Q: The target is a DUF2187 domain-containing protein from Bacillales: MTEETEKVSKGKKADVGDTISILSGSEKGKKGRVIVVRDNSVIVELGINPKKDEPIKTVISHKRYKVVK

The starting antibody Fv, with heavy (HC) and light (LC) chains each numbered sequentially, is: VH: EVQLQQSGPELVQPGASVKISCKTSGYTFTYLDMHWVKQSHGKSLEWIGGISPYSGKASYKQSFKDKATLTVDKSSSTAYMELNSLTSEDSAVYYCATGFFFYWGQGTLVTVSA VL: DILLTQSPAILSVSPGERVSFSCRASQSVSNNLHWFQQRINGSPRLLIEYASNSQSGIPSRFSGSGSGTDFTLTINSVESEDIADYYCQQEYSSPATFGSGTKLEIK

Co-folded model of the target and the binder:
């Protein structure tokens, strides 16, 4: 029986600067750098929009990603 | 923790301009777009516009295009909104908001004297 | 611009009652519909994002549902601290727009 309780030891919640991999939704499979940690989600930067030269940012629920670094 | 601290209330005469500041802390200023929202007394919230502190580029709701000017100062992590040619219809509380509207300033009351 | 119509304008209920707030969009916003609480003299506070994702620190009695054009915020058992105005907001299409609001009163 694995420890399924939650993020007691920091297992699920990323910190600012972490790289995450998106597990579901329209961004599934993409990686992003966490720029803000909110209570139930992170704001991540996925890359630069080449036409606008602006960062691509989105909100990902804590249950929709895994930390990859 | 993220905080947005707005400048204090303004009492101004018709035809004047006002510049409202929104000083940020607790995150890297260039990472999040800043939005400005108007709330007239007894009325709903109305989006005015937004600005990227990364590029300095702003966008506006059409009805505010000739009324509001959004700027940022990266060195002080502060966003600004200037409202020009004030009339009584501009009397409202104005908010700055960021983080996909999760973080809000405390609001700035602008009163245009009759 | 996408119009968000909130109904009713005023909800007046007793403590412990279940209440629902309606928000209808003039065109589909998918799930890009969010709910805010604003107490008197306070700033708006994000309660629910993306139709149903409750923010941490929001009492469990609050929930959101819906997609497309028809959205609902529900308080299962209203408490006196819930006296506030409630707004829906969409970010599906620029410009972002807010609903006209529903005022919750406790009898």

A: Every structure and effect here comes from a computed prediction of the interface, not from measurement.

Q: LC Glu49 forms a salt bridge with target Arg38. What happens with LC Glu49 to His?

A: The candidate ranks worse and has no reliable pose. A mostly neutral histidine probably cannot replace the negative charge that pairs with arginine.

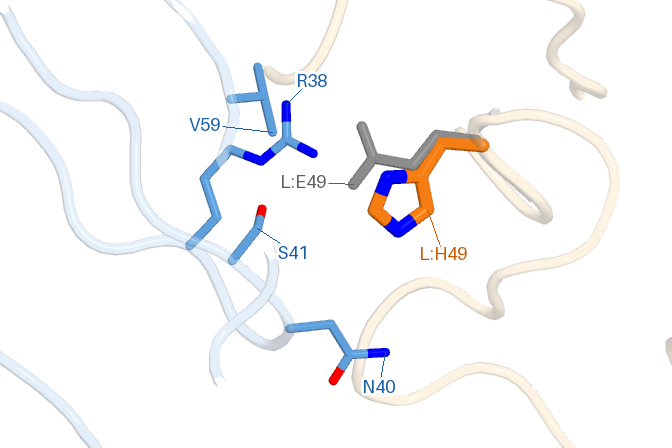
LC Glu49 to His, overlaid on the parent pose, with the old side chain gray, the new one orange, and target Arg38, Asn40, Ser41 and Val59 blue. Throughout, dashed lines are the polar contacts of just the one model drawn; the discussion ignores those that don't recur across predictions.

Q: And LC Ser30 to Gly, at a CDR-L1 position with no steady target contact?

A: The ranking is about level, although the pose becomes uncertain. This serine seems to contribute little, and the parent sequence stays.

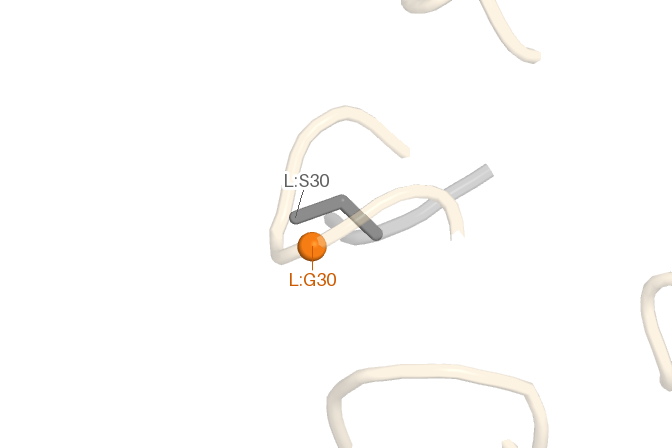
LC Ser30 to Gly, with no target residue nearby.

Q: What about HC Asp33 to Gln, Tyr54 to Glu and Phe102 to Leu together? The aspartate pairs with target Lys57, while the rings rest on target Pro55 and Arg38, respectively.

A: Predicted affinity falls, and the complex cannot be placed confidently. Losing a salt bridge and aromatic surface could each matter, but their effects cannot be separated here.

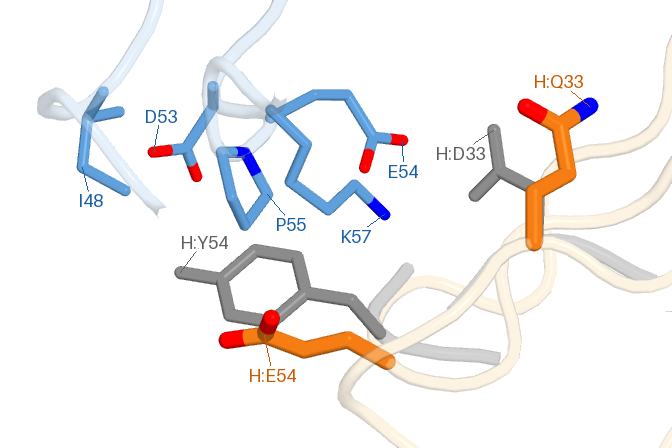
HC Tyr54 to Glu and Asp33 to Gln, overlaid on the parent pose near target Glu54, Pro55 and Lys57.

Q: In CDR-H2, HC Ser52 hydrogen-bonds to target Glu54. How does Ser52 to Lys fare?

A: It underperforms in silico, with no dependable pose. Despite its complementary charge, lysine probably cannot reproduce the short hydroxyl's bond.

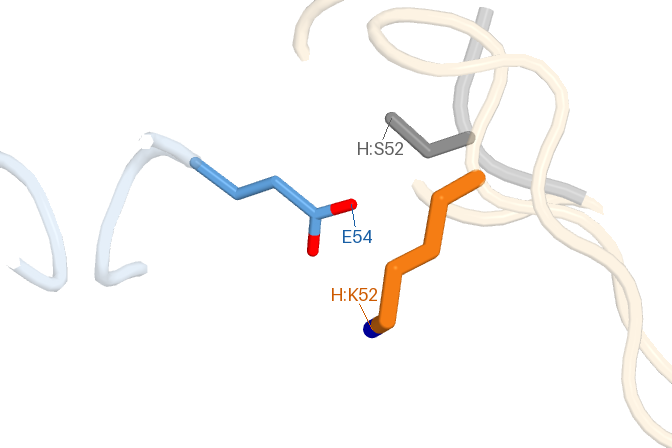
HC Ser52 to Lys beside target Glu54.

Q: LC Ser94, in CDR-L3, makes no lasting target contact. What does Ser94 to Thr do?

A: Predicted affinity is essentially unchanged, and the parent sequence stays. Threonine does not engage the target either, which likely explains it.

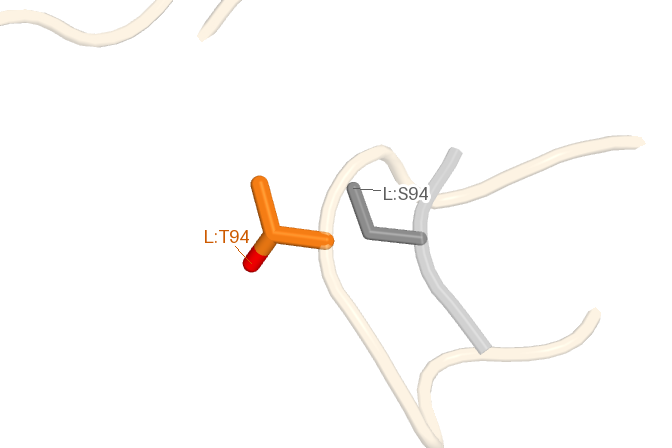
LC Ser94 to Thr, with no target residue in range.

Q: And LC Ser56 to Tyr, where the CDR-L2 serine lies against target Asp39?

A: The calculation disfavors it and leaves the pose unresolved. A bulky ring may fit poorly against this target loop.

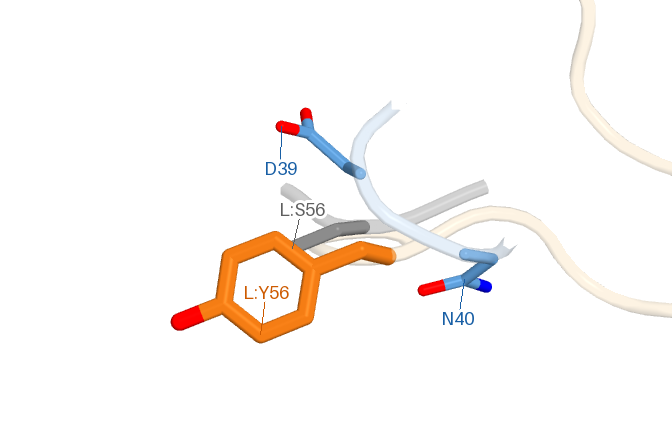
LC Ser56 to Tyr near target Asp39 and Asn40.

Q: What of HC Phe102 to Leu, HC Tyr103 to Met and LC Ser54 to Gly? The phenylalanine contacts target Arg38, the tyrosine grazes target Val36, Val37 and Arg38, and the serine's backbone bonds to target Asn40.

A: The set is predicted to weaken binding. No trustworthy pose emerges, so lost aromatic packing at HC position 102 is only one possible cause.

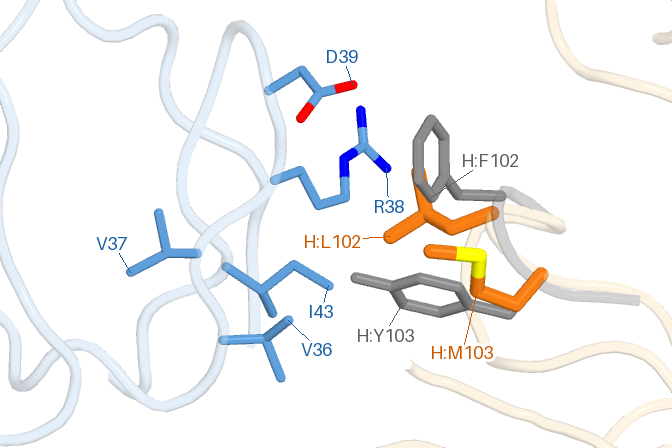
HC Phe102 to Leu and Tyr103 to Met, overlaid on the parent pose near target Val36, Val37 and Arg38.

Q: Suppose HC Tyr103 to Val and LC Ser54 to Tyr come with HC Pro53 to Thr, where the proline has no steady target contact?

A: This candidate ranks far better and becomes the parent sequence. HC Thr53 and Val103 make no steady target contact, and LC Tyr54 keeps the backbone bond to target Asn40. HC Phe102 takes over from HC Leu32 against target Ile43, LC Ser56 gains a hydrogen bond to target Asp39, and HC Gly99 loses its backbone bond to target Arg38. The loops may settle differently, but no single substitution can take the credit.

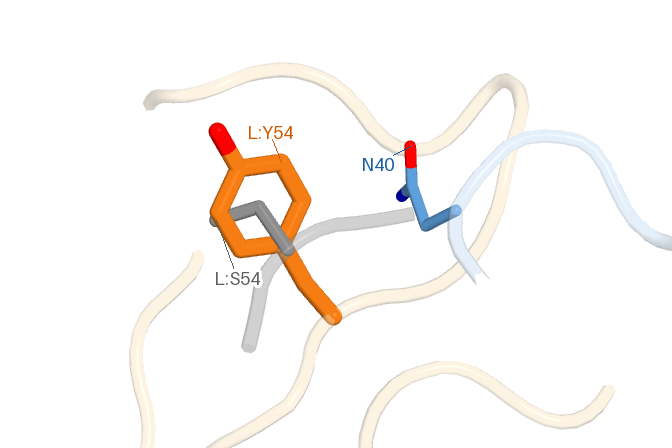
LC Ser54 to Tyr beside target Asn40.

Q: How about HC Tyr31 to His, HC Phe100 to Leu and LC Glu49 to Asp? The tyrosine hydrogen-bonds to target Arg33, rests on Ile35 and bonds through its backbone to Lys57. The phenylalanine covers target Ile43, Lys57, Thr58 and Val59, and the glutamate pairs with target Arg38.

A: Predicted affinity falls sharply, with no reliable pose. All three side chains shrink and may no longer reach their partners, though none is tested alone.

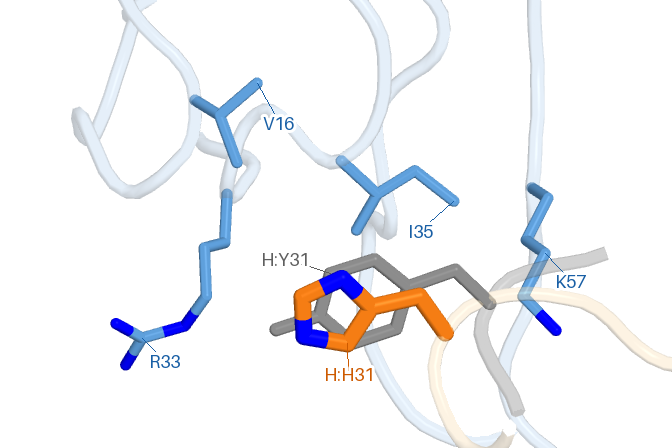
HC Tyr31 to His near target Val16, Arg33, Ile35 and Lys57.

Q: What does HC Asp33 to Gly do alone, at the CDR-H1 salt bridge to target Lys57?

A: It ranks far worse, and its placement is uncertain. Losing the charge pair is the likely cause, perhaps along with a looser loop.

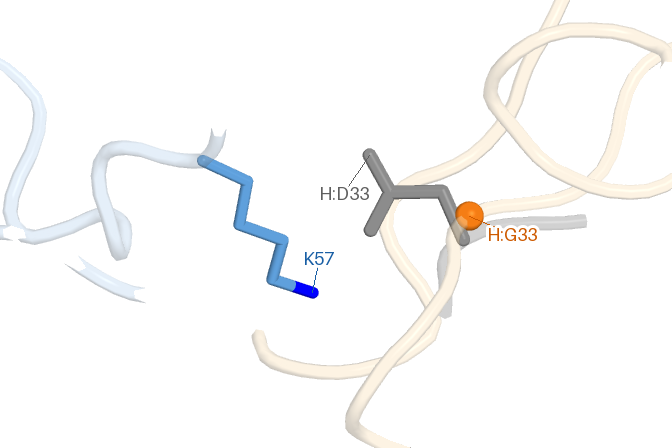
HC Asp33 to Gly beside target Lys57.

Q: Its neighbor HC Met34 has no stable target contact. What about Met34 to Ile?

A: It outperforms the parent sequence in silico and is carried forward. Isoleucine makes no stable contact either, so the contacts do not explain the gain.

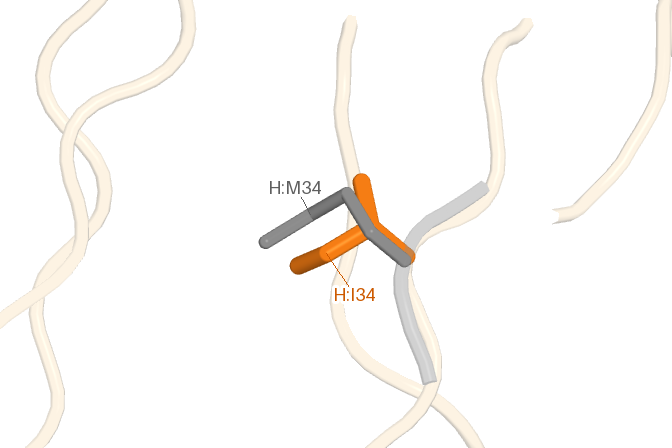
HC Met34 to Ile, with no target residue nearby.

Q: And HC Ser52 to Ile, at the hydrogen bond to target Glu54?

A: The calculation strongly disfavors it. Isoleucine presses against target Glu54, and HC Ser55 also loses its bond to that residue. The carboxylate probably ends up beside a nonpolar group without its hydrogen-bond donors.

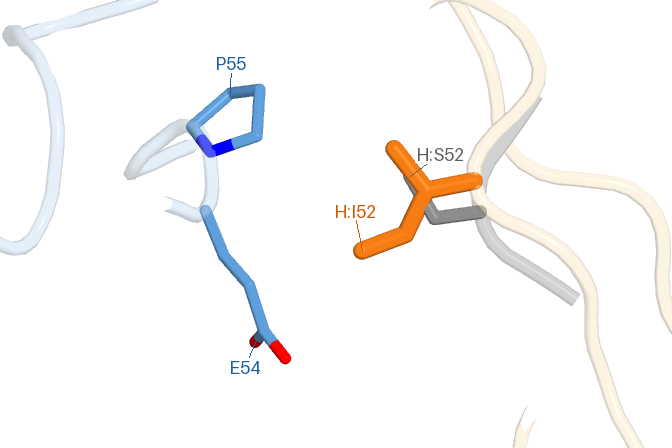
HC Ser52 to Ile near target Glu54 and Pro55.

Q: How does HC Ser52 to Gly fare at the same spot?

A: It ranks worse than the parent sequence. Glycine only brushes target Glu54, which gains bonds to the backbones of HC Thr53 and Tyr54 but lies near the like-charged HC Asp33. That arrangement apparently cannot replace the hydroxyl.

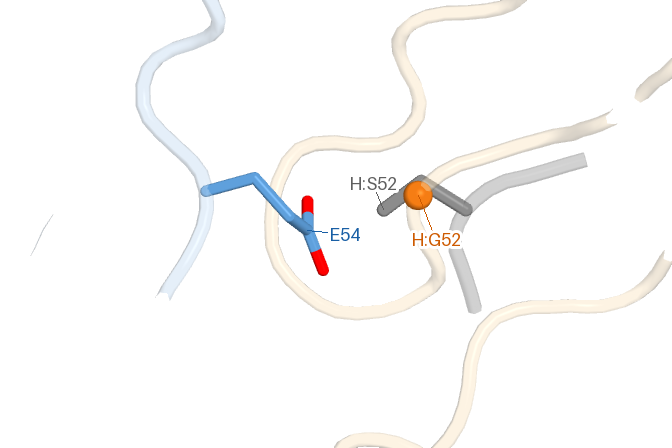
HC Ser52 to Gly beside target Glu54.

Q: LC Gln55, in CDR-L2, lightly touches target Arg38 and Asn40. What follows from Gln55 to Ala?

A: Predicted affinity rises, making this the parent sequence. Alanine just grazes target Asn40, while LC Ser56 gains a hydrogen bond to the backbone of target Asp39. The smaller side chain may let the loop sit closer.

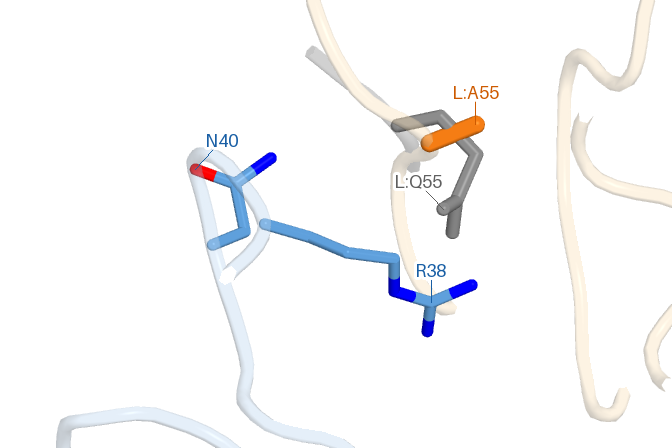
LC Gln55 to Ala near target Arg38 and Asn40.

Q: What about HC Tyr31 to Pro, LC Glu49 to Tyr and LC Ser56 to Gly? The tyrosine meets target Arg33, Ile35 and Lys57, the glutamate target Arg38, and the serine target Asp39.

A: This is predicted to weaken binding greatly, and no clear pose results. Removing the HC ring, the charge pair or the serine's contacts could each contribute, as could proline's constrained backbone.

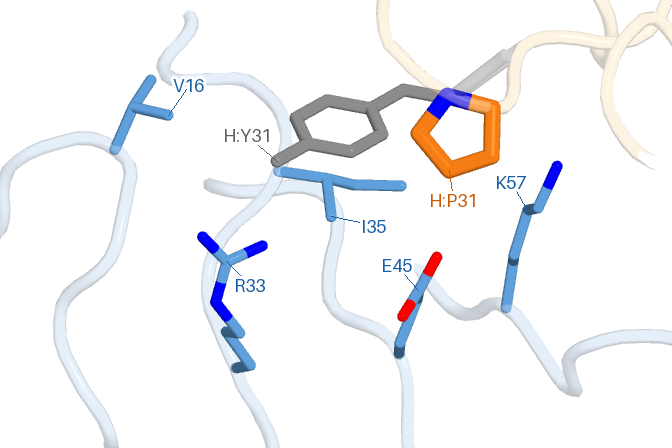
HC Tyr31 to Pro, overlaid on the parent pose near target Arg33, Ile35 and Lys57.

Q: HC Lys57, in CDR-H2, skims target Lys52 and Glu54. And HC Lys57 to Arg?

A: It ranks about the same and is not kept. Arginine bonds to the backbone of target Lys52 and forms a salt bridge with target Glu54. The cost of shedding water may offset these contacts.

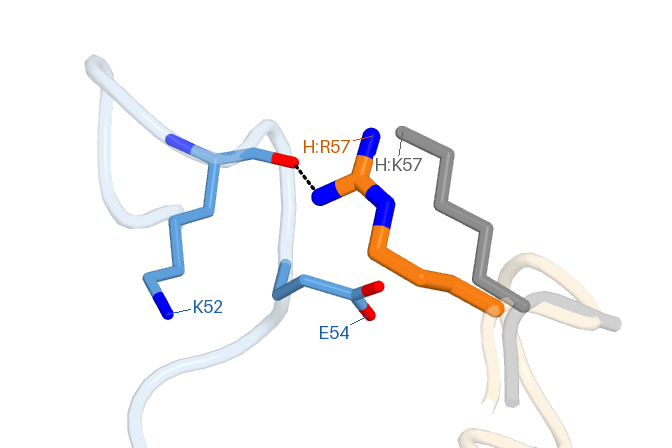
HC Lys57 to Arg near target Lys52 and Glu54.

Q: How do HC Tyr31 to Phe, HC Phe100 to Trp and LC Tyr50 to Arg fare? The old side chains meet target Arg33 and Ile35, the target patch around Ile43, and target Val59, respectively.

A: The candidate underperforms in silico. HC Phe31 loses the bond to target Arg33, HC Trp100 loses contact with target Thr58, and LC Arg50 still touches target Val59 but brings positive charge near target Arg38. Any of these could be responsible.

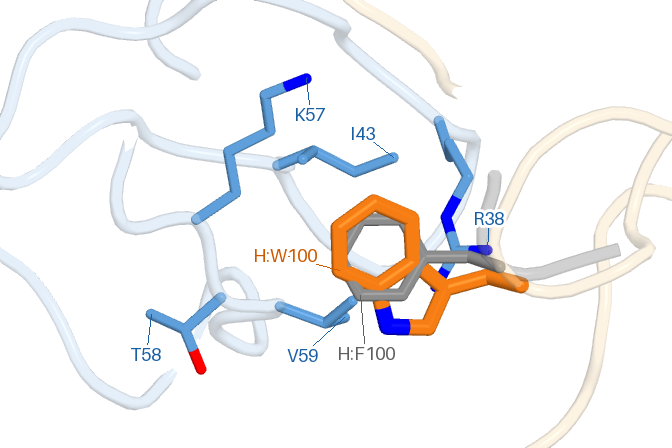
HC Phe100 to Trp among target Arg38, Ile43, Lys57, Thr58 and Val59.

Q: In CDR-H3, HC Phe102 lies against target Val36, Arg38 and Ile43. What does Phe102 to Trp do?

A: The calculation is indifferent, so phenylalanine stays. Tryptophan keeps target Val36 and Arg38, while HC Leu32 picks up target Ile43, plausibly an even trade.

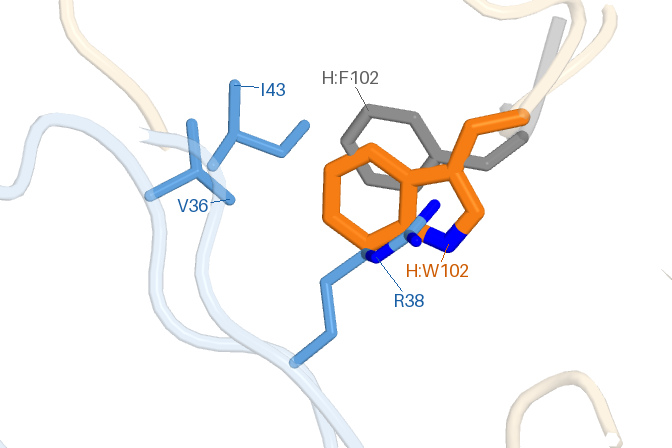
HC Phe102 to Trp near target Val36, Arg38 and Ile43.

Q: Which design ranks best overall?

A: The one carrying HC Met34 to Ile, Pro53 to Thr and Tyr103 to Val, with LC Ser54 to Tyr and Gln55 to Ala. It ranks far better than the start, and its interface is confidently predicted.

Its sequence is: VH: EVQLQQSGPELVQPGASVKISCKTSGYTFTYLDIHWVKQSHGKSLEWIGGISTYSGKASYKQSFKDKATLTVDKSSSTAYMELNSLTSEDSAVYYCATGFFFVWGQGTLVTVSA VL: DILLTQSPAILSVSPGERVSFSCRASQSVSNNLHWFQQRINGSPRLLIEYASNYASGIPSRFSGSGSGTDFTLTINSVESEDIADYYCQQEYSSPATFGSGTKLEIK

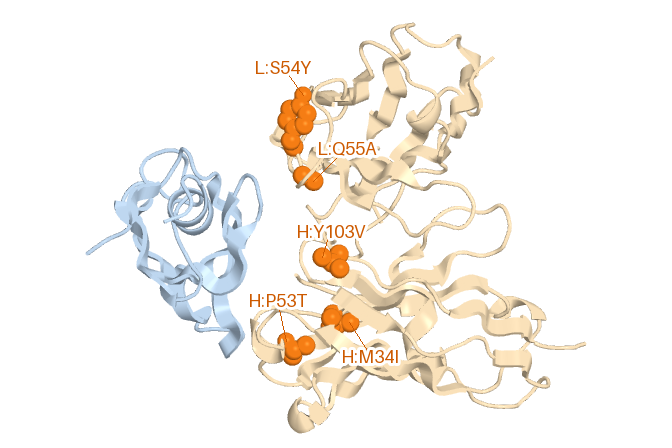
The final complex, with the target pale blue, the binder pale orange and side chains that differ from the start as orange spheres.

Q: What does this target want from a binder?

A: The predictions favor acidic partners for the basic residues on its strands: HC Asp33 for target Lys57 and LC Glu49 for target Arg38. They also favor small hydroxyls facing its acids, with HC Ser52 and Ser55 at target Glu54 and LC Ser56 at target Asp39, next to a small LC Ala55.

Aromatic rings at HC 31, 54, 100 and 102 and LC 50 supply much of the modelled packing, although the evidence for them comes mostly from combined substitutions. HC 102 accepts either phenylalanine or tryptophan. Positions without steady contact, such as HC 34, can also improve the ranking.

The calculation disfavors removing either salt bridge, replacing HC Ser52 with lysine, isoleucine or glycine, and putting a bulky ring at LC 56.